Side-chain replacements in a minibinder against a CheX-like protein

The target is a chemotaxis phosphatase CheX-like domain-containing protein from unclassified Deltaproteobacteria.

Target sequence: MKTKIEKALEEATISTFEDICFMYPVPELKDIQKNLKLEAAAEVKYRGEFTGKLLIETRGGLFSAIAANILSNDSPGSRQKKDALGEIANIICGNIVPYLGLGGRGYKIESPKSLNKDELLKQKSQAKPLAKVTLNFNQGRVDVKFFVDDNSAAKEKKG

Starting binder sequence: MERLVAEVSEEDVTVRLYETSDGRYYLELDDGRTLFLFLTPSPRRRVLERIARILARQAVRRRRR

All structures described here, and every gain or loss in binding, are computed rather than measured.

The P43->L form of the binder is predicted to grip the target more tightly. The proline, in a binder loop, has no lasting contact, whereas leucine lies against target D83 and E87. Its longer side chain probably reaches the nonpolar stems of these acidic residues. This variant becomes the parent sequence, on which further replacements are made.

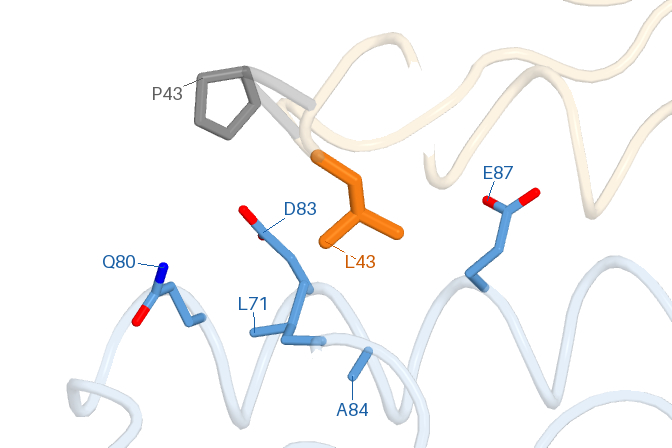
P43->L near target D83 and E87, with the old side chain gray, the new one orange and target residues blue. Only one of the repeated predictions is pictured each time, with dashes for its possible hydrogen bonds; the discussion ignores those that don't recur across predictions.

According to the prediction, F36->S + Q58->T makes the binder much worse at holding the target. F36, on the binder's contacting strand, covers target V97, P98 and Y107. Serine gives up that nonpolar cover, and the binder moves so that the backbone of residue 36 pairs with target Y107 and I109. On the binder helix, threonine still touches target N95 but lacks the hydrogen bonds from Q58 to target T16 and N95. Either loss could matter, and the parent sequence stays.

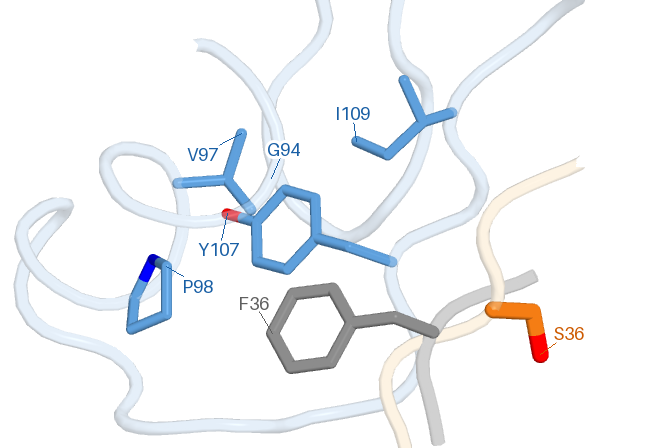
F36->S with target V97, P98, Y107 and I109.

Following L37->M + L55->K, the target is expected to be bound far more weakly than by the parent sequence. In the parent, the backbone of binder L37 pairs with target Y107 and I109, and helix residue L55 rests on target I91. The variant has no reliably modelled placement, so its contacts are unknown. A charge beside the hydrophobic I91 could be costly, but lysine is not tested alone.

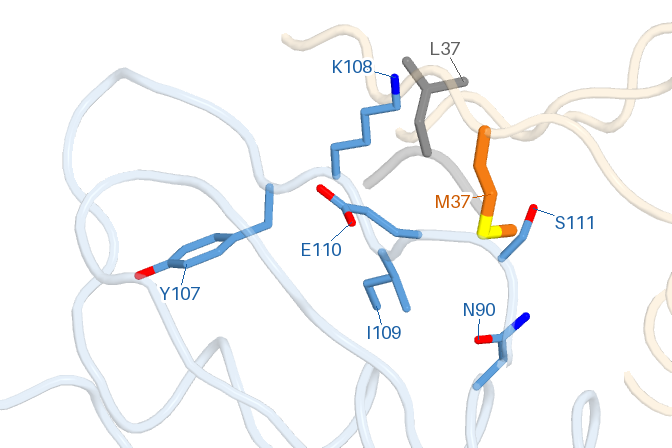
L37->M, overlaid on the earlier pose, with target Y107, K108 and I109.

The modelled interface after L39->G + Q58->R is much less stable. Binder L39, just beyond the strand, lies against target K108, E110 and S111 and makes backbone hydrogen bonds to N90 and I109. Glycine only grazes target S111, perhaps because it has no side chain and loosens the backbone. Arginine at 58 gains a salt bridge to target D19 but leaves N95. The new ion pair does not rescue the combination.

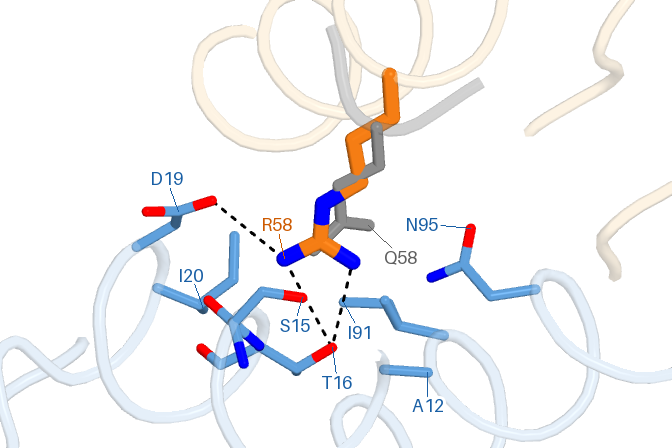
Q58->R with target S15, T16, D19 and N95.

With I54->L + R61->Q, the predicted hold on the target loosens greatly. Leucine keeps the helix contacts of I54 with target D19 and I20 and adds T16, but neutral glutamine cannot reproduce the salt bridge from R61 to target D19. The binder also shifts, and its F36 leaves target V97 and P98. The lost charge is a plausible cause, though the two replacements cannot be separated.

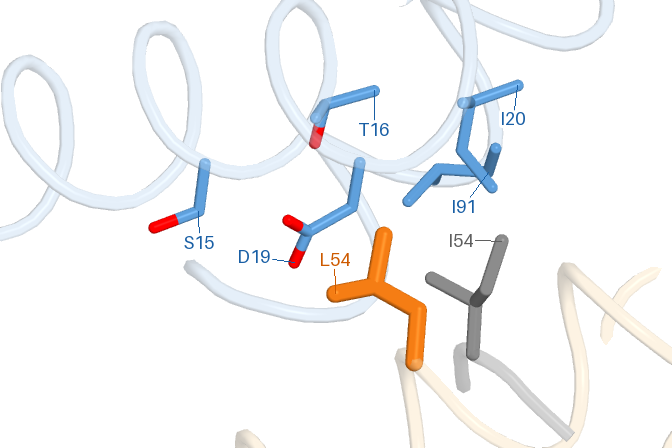
I54->L with target T16, D19 and I20.

The P41->Y form of the binder is computed to grip the target less tightly. The loop proline sits against target D83 and E87, while the larger tyrosine merely brushes R79 and D83. Further away, binder F36 loses target V97, P98 and Y107. Proline's rigidity may help set the course of this loop and the adjoining strand.

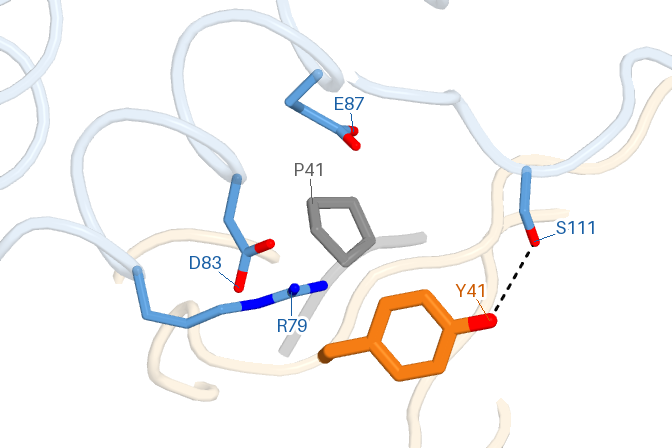
P41->Y with target R79, D83 and E87.

According to the prediction, L35->Y makes the binder worse at holding the target. The backbone of strand residue L35 pairs with target Y107. Tyrosine instead lies against target G94 and hydrogen-bonds to its backbone. Accommodating the long aromatic side chain seems to cost more in strand pairing than the new bond returns.

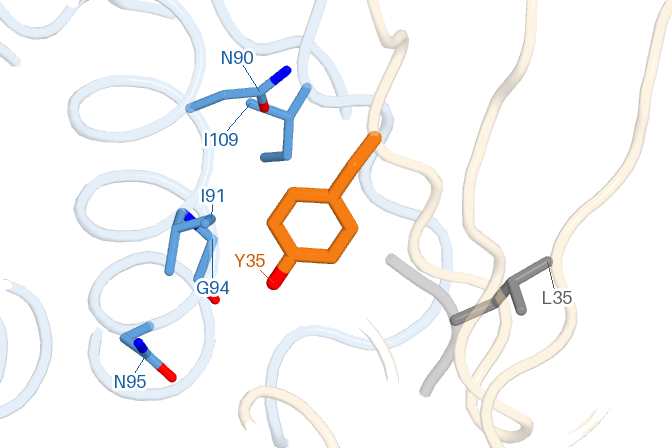
L35->Y with target G94 and its neighbors N90, I91 and N95.

Following F38->H + L48->V, the target is expected to be bound much more weakly than by the parent sequence. The ring of binder F38 lies across target N90, G94 and I109. The more polar histidine moves to target S111 and P112, hydrogen-bonding to the serine, as the binder changes position. Valine at 48 loses only a marginal helix contact with target E87, so displacement of the strand is the likelier explanation.

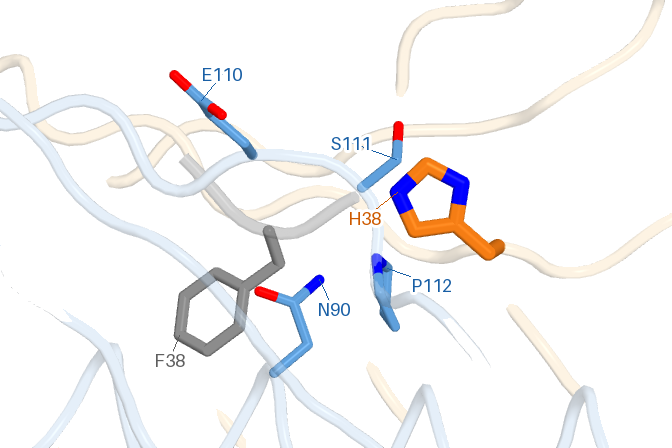
F38->H with target N90, S111 and P112.

The computed interface after F38->V + R61->N is far less stable. Valine is hydrophobic but short, and makes only glancing contact with target E87 and N90 in place of the broad cover of F38. Asparagine loses the salt bridge to target D19, and binder L35 and F36 also lose contacts. Both nonpolar burial and charge pairing suffer, in unknown proportions.

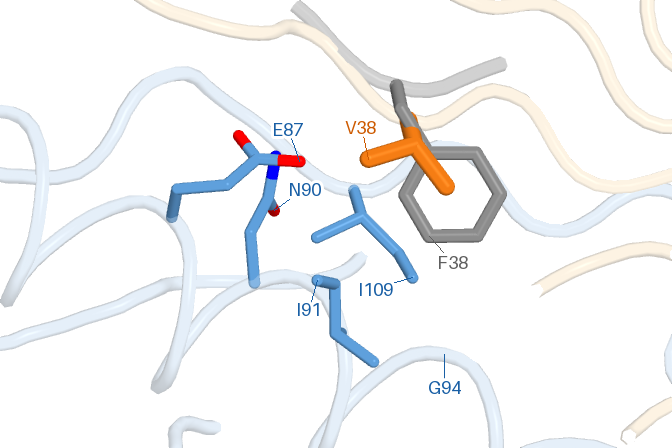
F38->V with target E87, N90, G94 and I109.

With R50->K + R61->L, the predicted hold loosens sharply. In the parent helix, R50 hydrogen-bonds to the backbone of target I20 and touches F22, while R61 pairs with target D19. Lysine keeps a charge but not arginine's broad hydrogen-bonding group, and leucine has neither. No dependable bound structure emerges to show which matters more. The parent sequence still carries only P43->L.

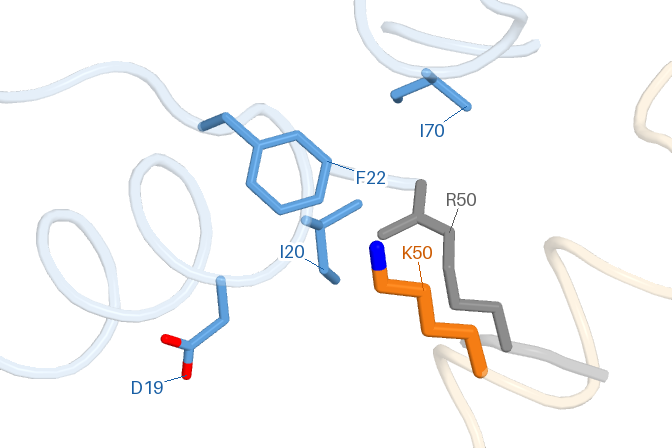
R50->K with target D19, I20, F22 and I70.

The L35->I + I54->V form of the binder is predicted to grip the target more tightly. Valine preserves the helix contacts with target D19 and I20, while the strand slides by one residue along its partner. Isoleucine at 35 now covers target V97, P98 and I109, taking over the V97 and P98 patch from F36. The backbone pairing passes to binder T34, F36 and F38, and binder R33 gains a salt bridge to target E49 and hydrogen bonds to the backbone of P98 and L100.

Beta-branched isoleucine suits strands and may favor this arrangement, but neither replacement is tested alone. A similar slide accompanies F36->S + Q58->T, so sliding is not sufficient in itself. Both replacements enter the parent sequence.

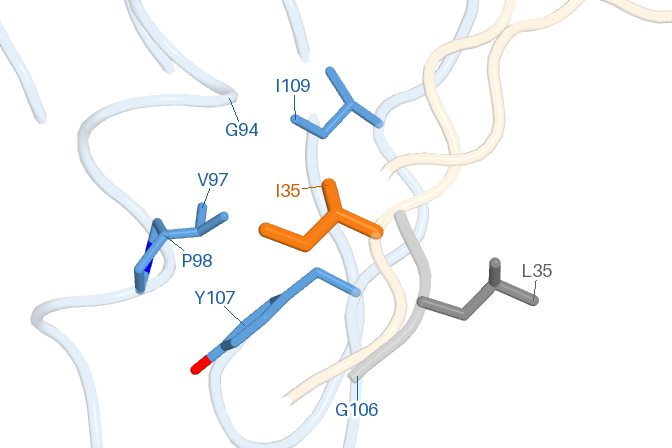
L35->I with target V97, P98, Y107 and I109.

According to the prediction, T40->G makes the binder worse at holding the target. In the new arrangement, loop residue T40 nestles against target D83, E87 and P112, and hydrogen-bonds to E87 through both side chain and backbone. Glycine keeps none of this, and the distant salt bridge from binder R33 to target E49 also disappears. Threonine's compact shape and hydroxyl probably anchor the loop at this acidic surface.

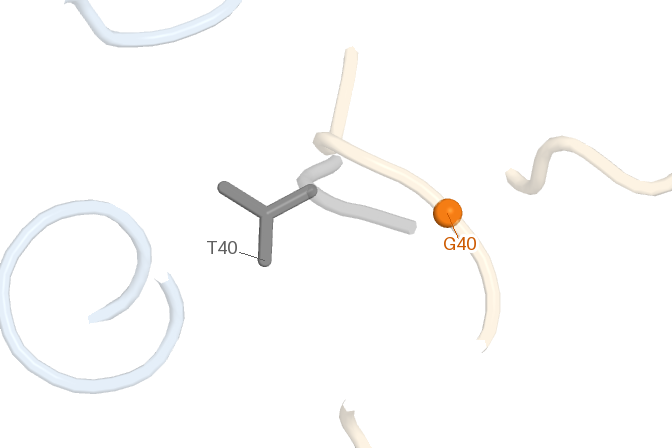
T40->G, with no target residue near enough to be drawn.

Following F36->I + I51->L, the target is expected to be bound better than by the parent sequence. Isoleucine at 36 keeps the backbone pairing with target Y107 and I109 and the contact with K108. Leucine at 51 stays on target I20 and trades I91 for E87, while binder L37 comes to rest on I91. Binder R33 and F38 also gain contacts, although I35 leaves target I109. Isoleucine favors strands and leucine favors helices, so either may steady its own segment. Both are carried into the parent sequence.

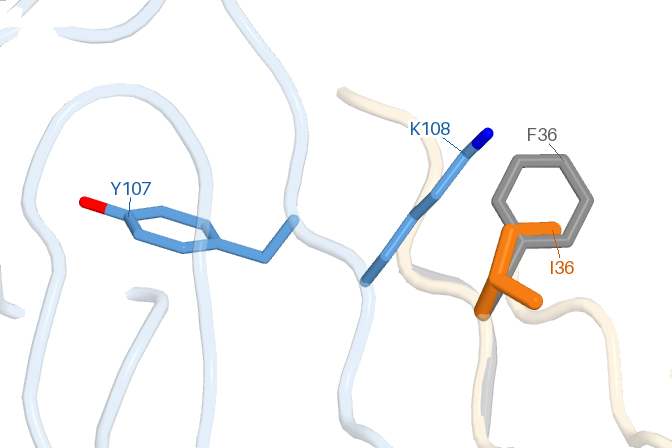
F36->I with target Y107 and K108.

The modelled interface after T34->Y is less stable. Binder T34 pairs through its backbone with target Y107. Tyrosine loses that bond and only skims target G106 and Y107, while binder R33 leaves target G103. A small beta-branched residue may seat this end of the strand better than a bulky ring.

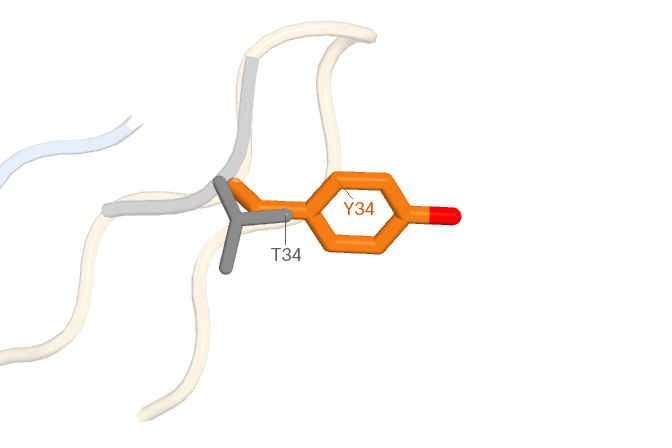
T34->Y, with no target residue near enough to be drawn.

With T34->Y + L55->Y, the predicted hold loosens greatly. Here Y34 retains the backbone bond to target Y107, so losing that bond cannot be the whole account of tyrosine at 34; binder R33 again leaves target G103. Y55 keeps the contact with target I91 and adds a hydrogen bond to the G94 backbone. The larger decline than with T34->Y alone suggests an added cost from Y55, which its contacts do not explain.

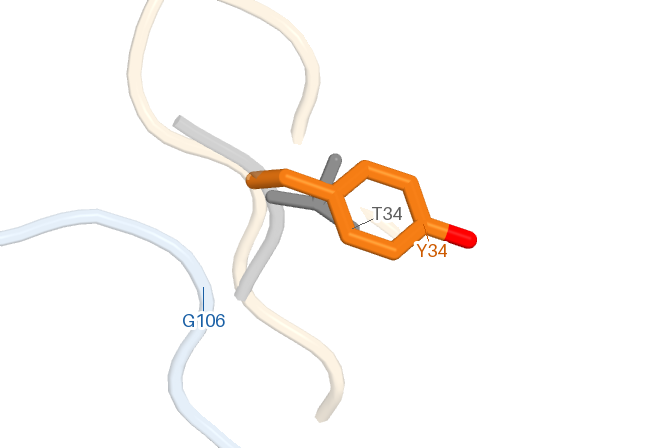
T34->Y beside target G106.

The F38->A + R62->K form of the binder is computed to grip the target far less tightly. Alanine keeps the backbone bonds to target N90 and I109 and still touches E110 and S111, but no longer reaches K108. Lysine hydrogen-bonds to target N95, as R62 does, yet gives up the contact with P98 and Y99. Backbone bonds alone appear unable to make up for the lost side-chain surface, though either replacement could be responsible. The parent sequence stays.

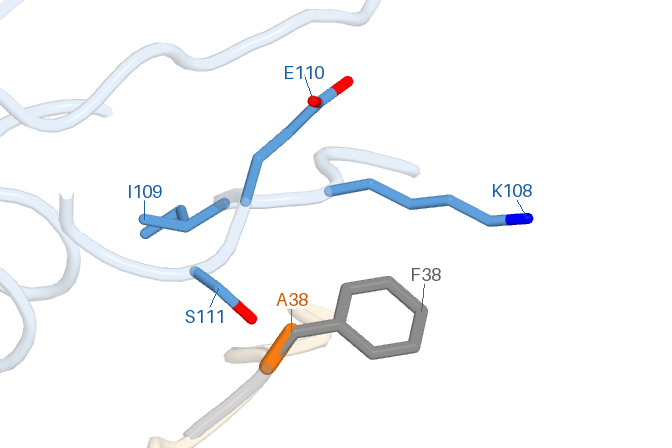
F38->A with target K108, I109, E110 and S111.

The best design carries L35->I + F36->I + P43->L + I51->L + I54->V. It is predicted to bind far better than the starting design, with a confidently modelled interface.

Final binder sequence: MERLVAEVSEEDVTVRLYETSDGRYYLELDDGRTIILFLTPSLRRRVLERLARVLARQAVRRRRR

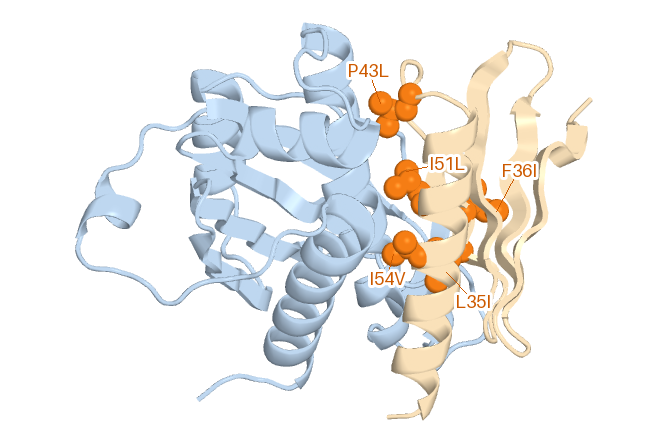
The final complex, with the target pale blue, the binder pale orange and the side chains that differ from the start as orange spheres.

The predictions favor a binder strand that pairs with target Y107 and I109 through positions 34, 36 and 38, with beta-branched residues at 34 to 36 and phenylalanine at 38. Aliphatic side chains at 35 and 37 cover target V97, P98 and I91, while binder R33 reaches target E49. In the following loop, threonine at 40, proline at 41 and leucine at 43 suit the surface around target D83 and E87.

On the helix, the favored design sets modest aliphatic residues at 51, 54 and 55 against target I20 and I91. Around them, binder R50 bonds to the backbone of target I20 and I70, Q58 and R62 bond to target N95, and R61 and R65 pair with target D19 and E11. Support for these polar residues is less direct, since none is replaced alone and R65 is never replaced. The predictions disfavor tyrosine at 34, 35, 41 and probably 55, glycine at 40, and the tested combinations that shrink F38, replace Q58 or remove a helix arginine.